The target is a DUF4376 domain-containing protein from Pasteurella multocida.

Target sequence: EKQAQLLENQQNEMWEKIKKKRYENGLGGVYIARVGKWFQTGEEEKTKYLGLDKVIDSLGEIDWKCYDNSFIKMDRTLLNEIFLAMVISENADHINAEKHRAEMLKSADPLNYDFSTGWSANYEE

Starting minibinder sequence: SDDELDEELEEIIEDIEEQIEFAQKFFEEFIREARESGDKSDEDIRALESEFEEQMRQAEEYLDYLRRELQ

All structures and binding outcomes here come from computation, not measurement.

## Step 1: positions 26, 39, 40 and 56

What happens when the binder takes on F26V, D39Y, K40L and M56F?

Computed binding goes up sharply, and all four mutations are carried forward. In the binder's loop, K40 forms a salt bridge with target E81 but lies near the positive R34. L40 gives up the bridge and packs against R34, plausibly relieving repulsion. Y39 rests on target T77, which D39 only grazes. V26 keeps target V87 but loses L84, while F56 brushes I88 instead of N91. No single mutation can be credited.

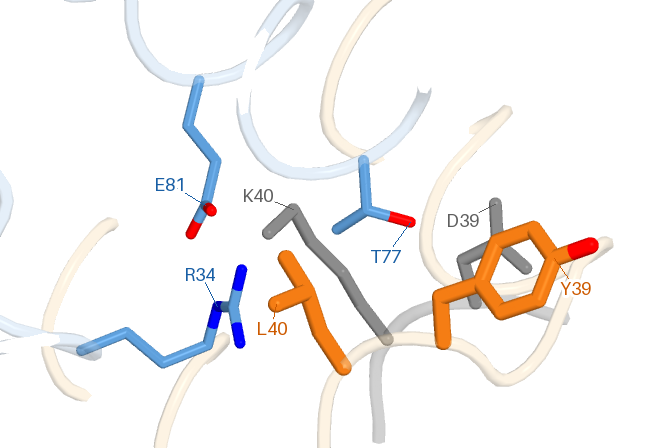
K40L and D39Y beside target R34, T77 and E81, with old side chains gray, new ones orange and target residues blue. In every panel, a dashed line is a polar contact in that particular model; the text counts only contacts that most of the models share.

## Step 2: positions 8 and 15

How do E8W and D15H affect the new design?

The variant ranks far worse, and the model cannot place it reliably on the target. Before the change, binder E8 lies against target L105, while D15 hydrogen-bonds to H94 and sits near E98. Rings may fit poorly at these first-helix sites, but without a dependable structure that is a guess.

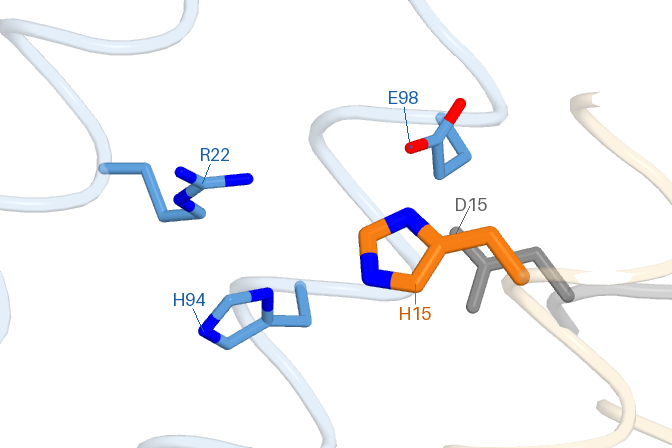
D15H with target R22, H94 and E98.

## Step 3: positions 5 and 69

What do L5W and E69Q do near the binder's two ends?

They are predicted to weaken binding greatly. W5 covers target L105 and K106, as leucine does, but neutral Q69 loses the salt bridge to K106. Binder L9 and L66 also come away from target A102. The missing charge pair may matter, as may the bulky tryptophan displacing its neighbors.

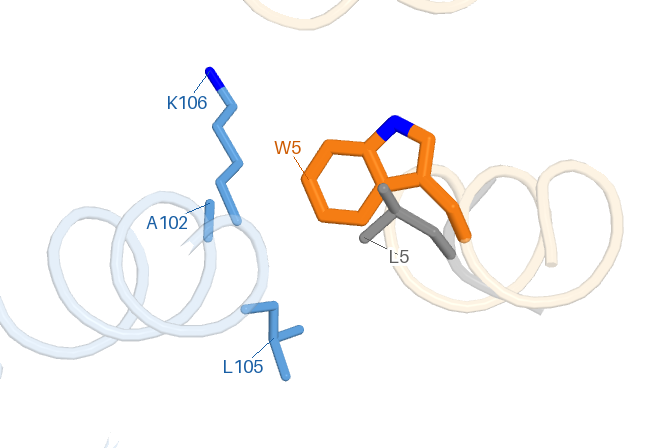
L5W with target A102, L105 and K106.

## Step 4: positions 12 and 52

What follows from combining I12H with F52V?

Computed binding drops steeply, and the docking arrangement becomes uncertain. In the best design so far, I12 nestles among target E98, R101 and A102, and F52 meets L84 and I88. A polar ring at one site and a smaller side chain at the other could each spoil nonpolar packing.

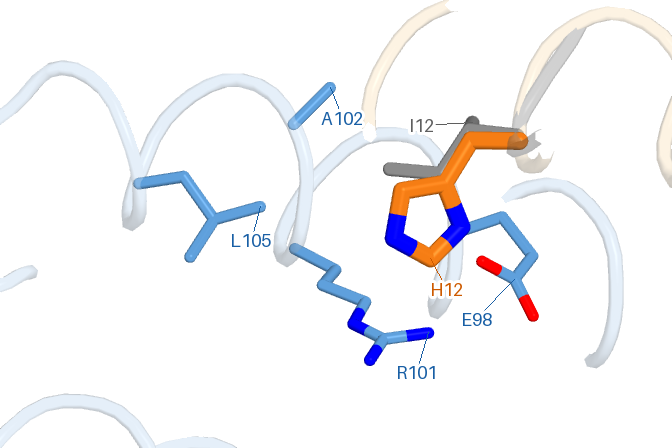
I12H laid onto the earlier design's pose, with target E98, R101, A102 and L105.

## Step 5: positions 16, 33, 40 and 59

How does the binder fare with I16L, E33N, L40E and A59V?

It is predicted to bind much more weakly. E40 leaves target R34 and brings a negative charge next to E81, a likely penalty. L16 still touches target I95 and E98, V59 still touches I95, and N33 loses only a faint contact with N80. Binder Q19 also loses a backbone hydrogen bond to target N91, so the damage may extend beyond the loop.

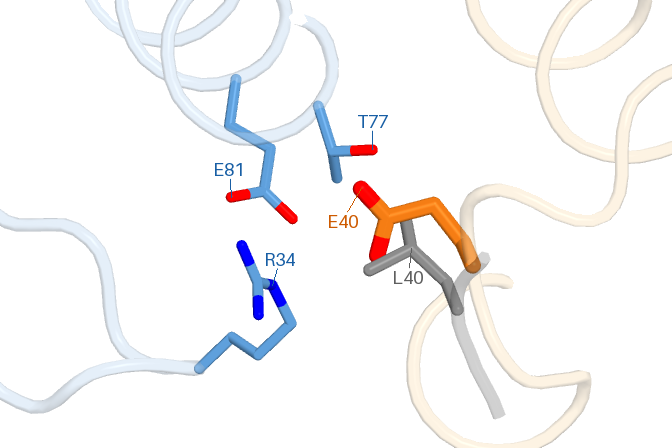
L40E with target R34, T77 and E81.

## Step 6: positions 20, 27, 30 and 69

Where do I20V, F27L, F30K and E69A leave the design?

It ranks worse. A69 cannot pair with target K106. L27 shifts from target L84 to V87 and I88, and K30 keeps L84 but loses N80 and E81. V20 stays marginal, like the isoleucine it replaces. Binder Q55 gains a hydrogen bond to target N91, but the gains apparently fall short of the losses, which again include the salt bridge.

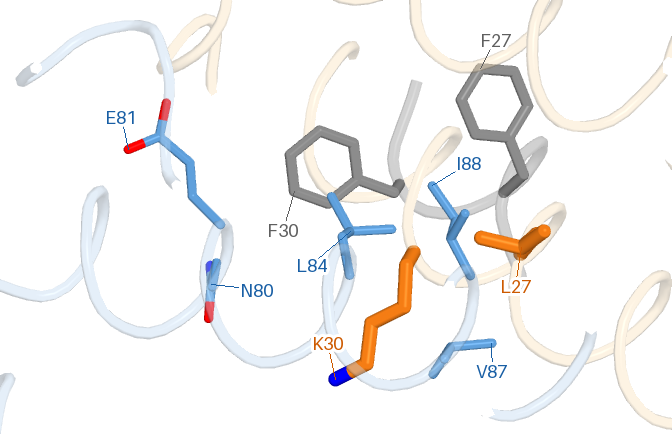
F30K and F27L with target N80, E81, L84, V87 and I88.

## Step 7: positions 9, 55, 56 and 65

What is the effect of L9F, Q55G, F56L and Y65N?

Computed binding falls a long way. F9 reaches beyond target A102 to L105 and K106, yet binder L5 loses K106 and L66 loses A102, suggesting crowding. The shorter N65 drops tyrosine's hydrogen bond to target K106. G55 and L56 give up light contacts around I88, and glycine may also loosen the binder's second helix.

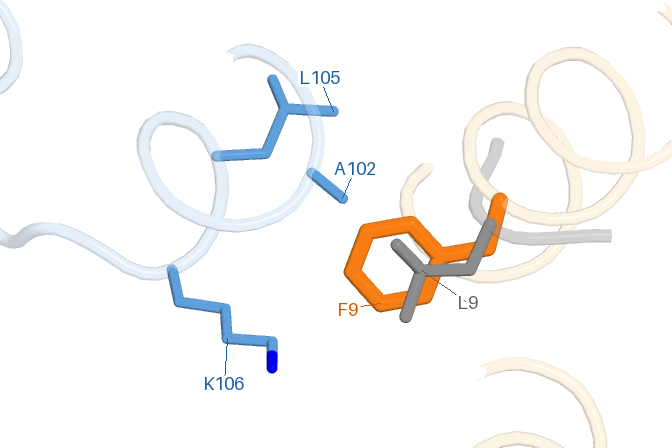
L9F with target A102, L105 and K106.

## Step 8: positions 16 and 69

How does the pair I16H and E69K perform?

This variant ranks much worse, with no trustworthy bound structure. Binder I16 normally lies against target I95 and E98, where histidine would offer a more polar surface. K69 would face target K106 with a like charge in place of a salt bridge. Either could account for the result.

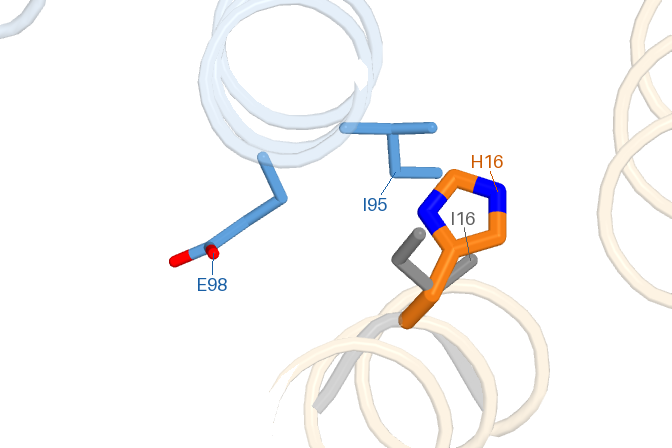
I16H laid onto the earlier design's pose, with target I95 and E98.

## Step 9: positions 9, 30, 55 and 69

What comes of L9N, F30M, Q55F and E69V?

Predicted binding is far weaker, and the binder's placement is again unresolved. N9 puts a polar group where leucine covers target A102, and V69 has no charge to offer K106. M30 replaces a ring spanning target N80, E81 and L84, while F55 adds bulk near I88 and A92. Their separate effects cannot be told apart.

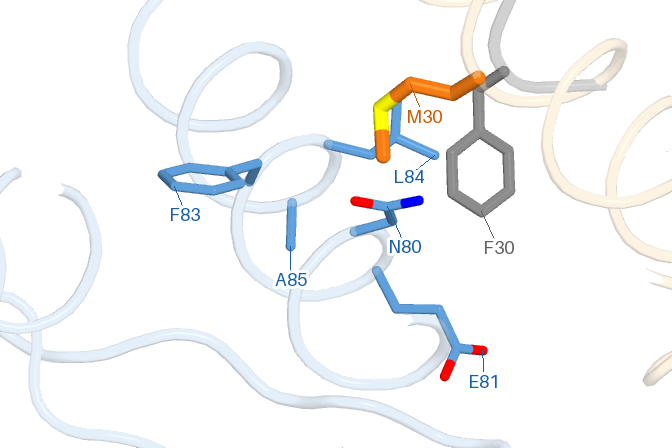
F30M laid onto the earlier design's pose, with target N80, E81, F83, L84 and A85.

## Step 10: positions 16, 19, 56 and 65

How does the interface respond to I16D, Q19L, F56Y and Y65N?

Computed binding goes down heavily, and no convincing complex emerges. D16 would set an acid against target I95 and E98, a poor match for both. L19 cannot supply glutamine's side-chain hydrogen bonding to target N91, and N65 is probably too short for K106. Y56 alters a site that only skims target I88.

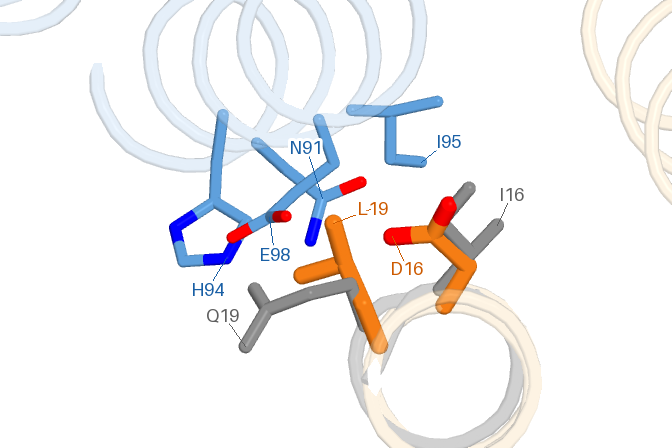
Q19L and I16D laid onto the earlier design's pose, with target N91, H94, I95 and E98.

## Step 11: positions 33 and 62

What changes with E33I and Y62H?

The design is predicted to bind far more weakly. Binder Y62 hydrogen-bonds to target E103 and the backbone of K99, whereas the shorter H62 still leans on K99 but makes neither bond. I33 forfeits only a glancing touch on target N80, which makes Y62H the likelier cause.

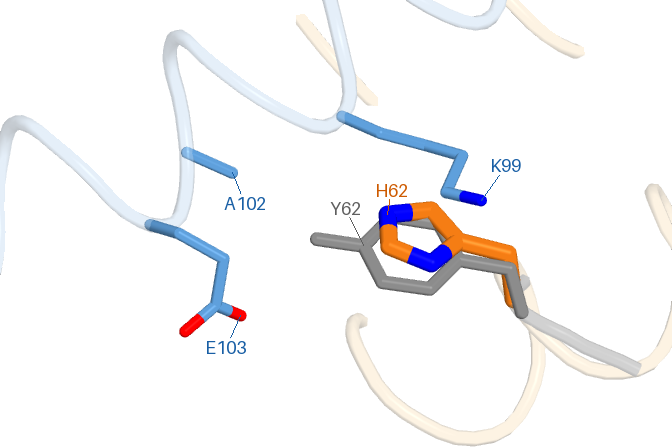
Y62H with target K99, A102 and E103.

## Step 12: positions 15 and 39

What results from D15N together with Y39K?

The pair is predicted to strengthen binding, and both mutations are kept. Binder D15 hydrogen-bonds to target H94 but sits close to the equally negative E98. Neutral N15 is about the same size and hydrogen-bonds to E98 instead, exchanging repulsion for attraction. K39 has less contact with target T77 than tyrosine does, so position 15 offers the clearer explanation, though it is not tested alone.

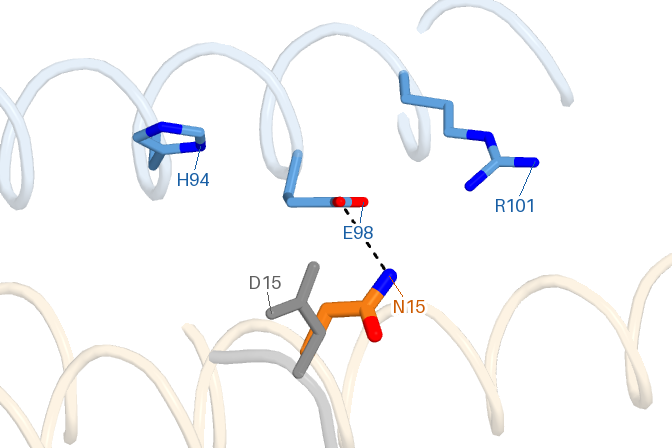
D15N with target H94, E98 and R101.

## Step 13: positions 8, 11, 20 and 30

How do E8S, E11R, I20L and F30E compare with the best design so far?

Computed binding is essentially unchanged, and the mutations are not adopted. S8 loosens its hold on target L105, R11 loses a faint contact with R101, and E30 retains only L84. Meanwhile, L20 settles onto target I95, and binder F27 and I31 pick up I88 and L84, respectively. Gains and losses may cancel, and the ring at position 30 appears replaceable in this setting.

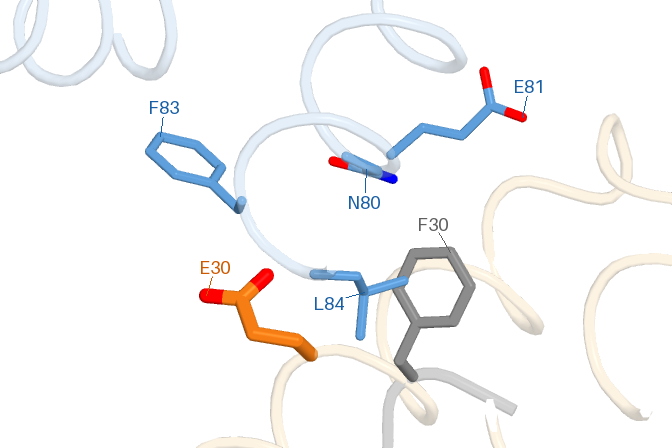
F30E with target N80, E81, F83 and L84.

## Step 14: positions 19 and 26

What do Q19I and V26A bring?

Computed binding goes down. I19 lies against target N91, H94 and I95 but lacks glutamine's hydrogen bonds to N91, and A26 hardly reaches target V87. Nonpolar contact seems an incomplete substitute for those bonds, although the smaller residue at position 26 may share the blame.

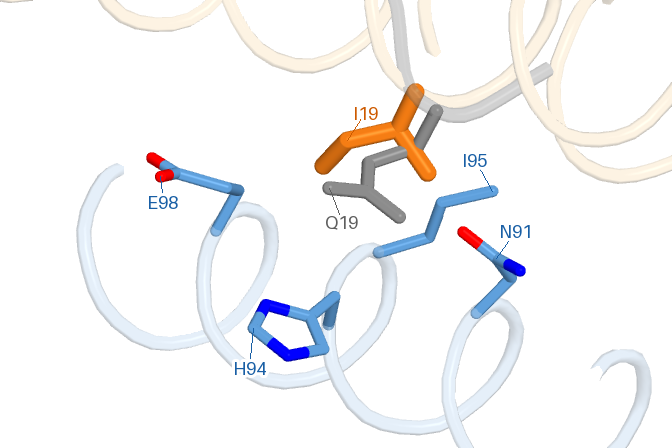
Q19I with target N91, H94, I95 and E98.

## Step 15: positions 12 and 52

How does the binder respond to I12V and F52Y?

It ranks about the same, so neither mutation is retained. V12 preserves the contacts with target E98, R101 and A102, and Y52 keeps I88 while adding L84. Set beside step 4, this suggests that these sites tolerate substitutions that preserve their branched and aromatic characters, respectively.

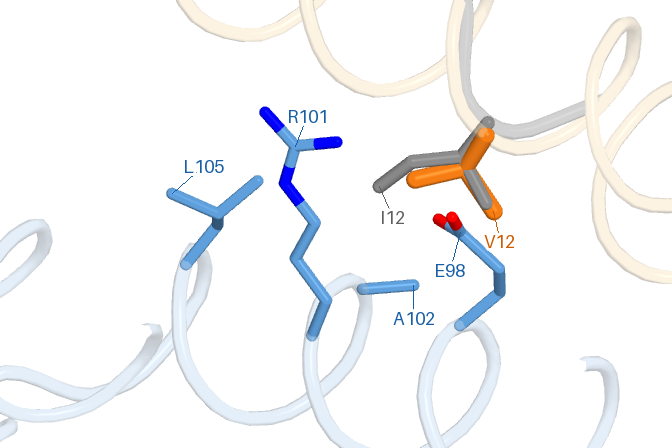
I12V with target E98, R101, A102 and L105.

## Step 16: positions 23 and 59

What happens when A23I and A59N replace two alanines?

The binder is predicted to bind more tightly, and both mutations stay. Where A23 touches only target N91, I23 also reaches the nonpolar V87 and I88. N59 keeps target I95 and adds a hydrogen bond to K99. Binder V26 and F52 lose V87 and I88, respectively, so I23 may be taking over their roles. Either mutation could contribute to the gain.

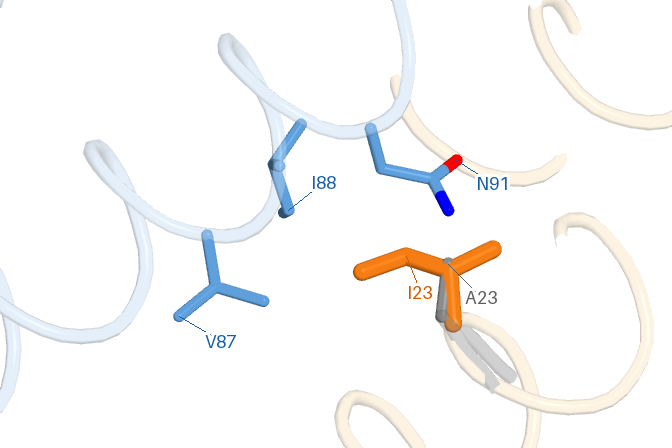
A23I with target V87, I88 and N91.

## What the target wants

The step 16 design is the best overall, with a confidently modelled interface and predicted binding far stronger than at the start. Its net mutations are D15N, A23I, F26V, D39K, K40L, M56F and A59N.

Final sequence: SDDELDEELEEIIENIEEQIEFIQKVFEEFIREARESGKLSDEDIRALESEFEEQFRQNEEYLDYLRRELQ

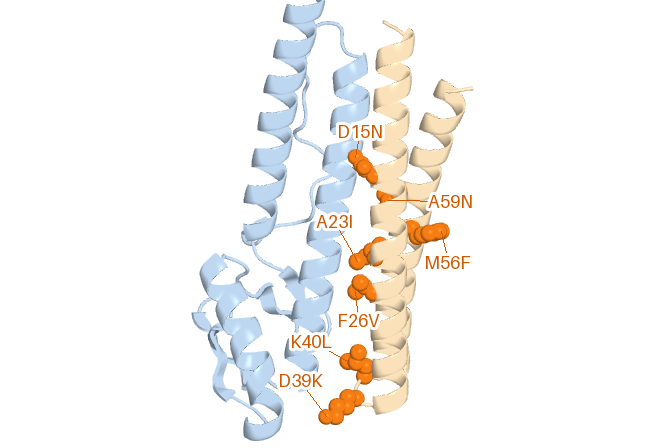
The final complex, with the target pale blue, the binder pale orange and side chains that differ from the start shown as orange spheres.

The predictions favor nonpolar side chains along the binder's first helix. L5, L9, I12 and I16 cover the target from I95 to K106, while I23, helped by F22 and F27, covers L84, V87 and I88. In the loop, leucine at binder position 40 appears to suit the space near the oppositely charged target R34 and E81.

They also favor well-placed polar partners: binder N15 for target E98, Q19 for N91, N59 for K99, Y62 for E103 and the K99 backbone, and Y65 and E69 for K106. Every variant that replaces E69 ranks worse, while binder positions 8, 30 and 52 allow some variation.

The changes to avoid, by these predictions, are acids beside target E81 or E98, polar residues at binder positions 9, 12 and 16, large rings at 5 and 9, and shorter replacements for Y62 or Y65. Because every step combines mutations, these preferences remain inferences.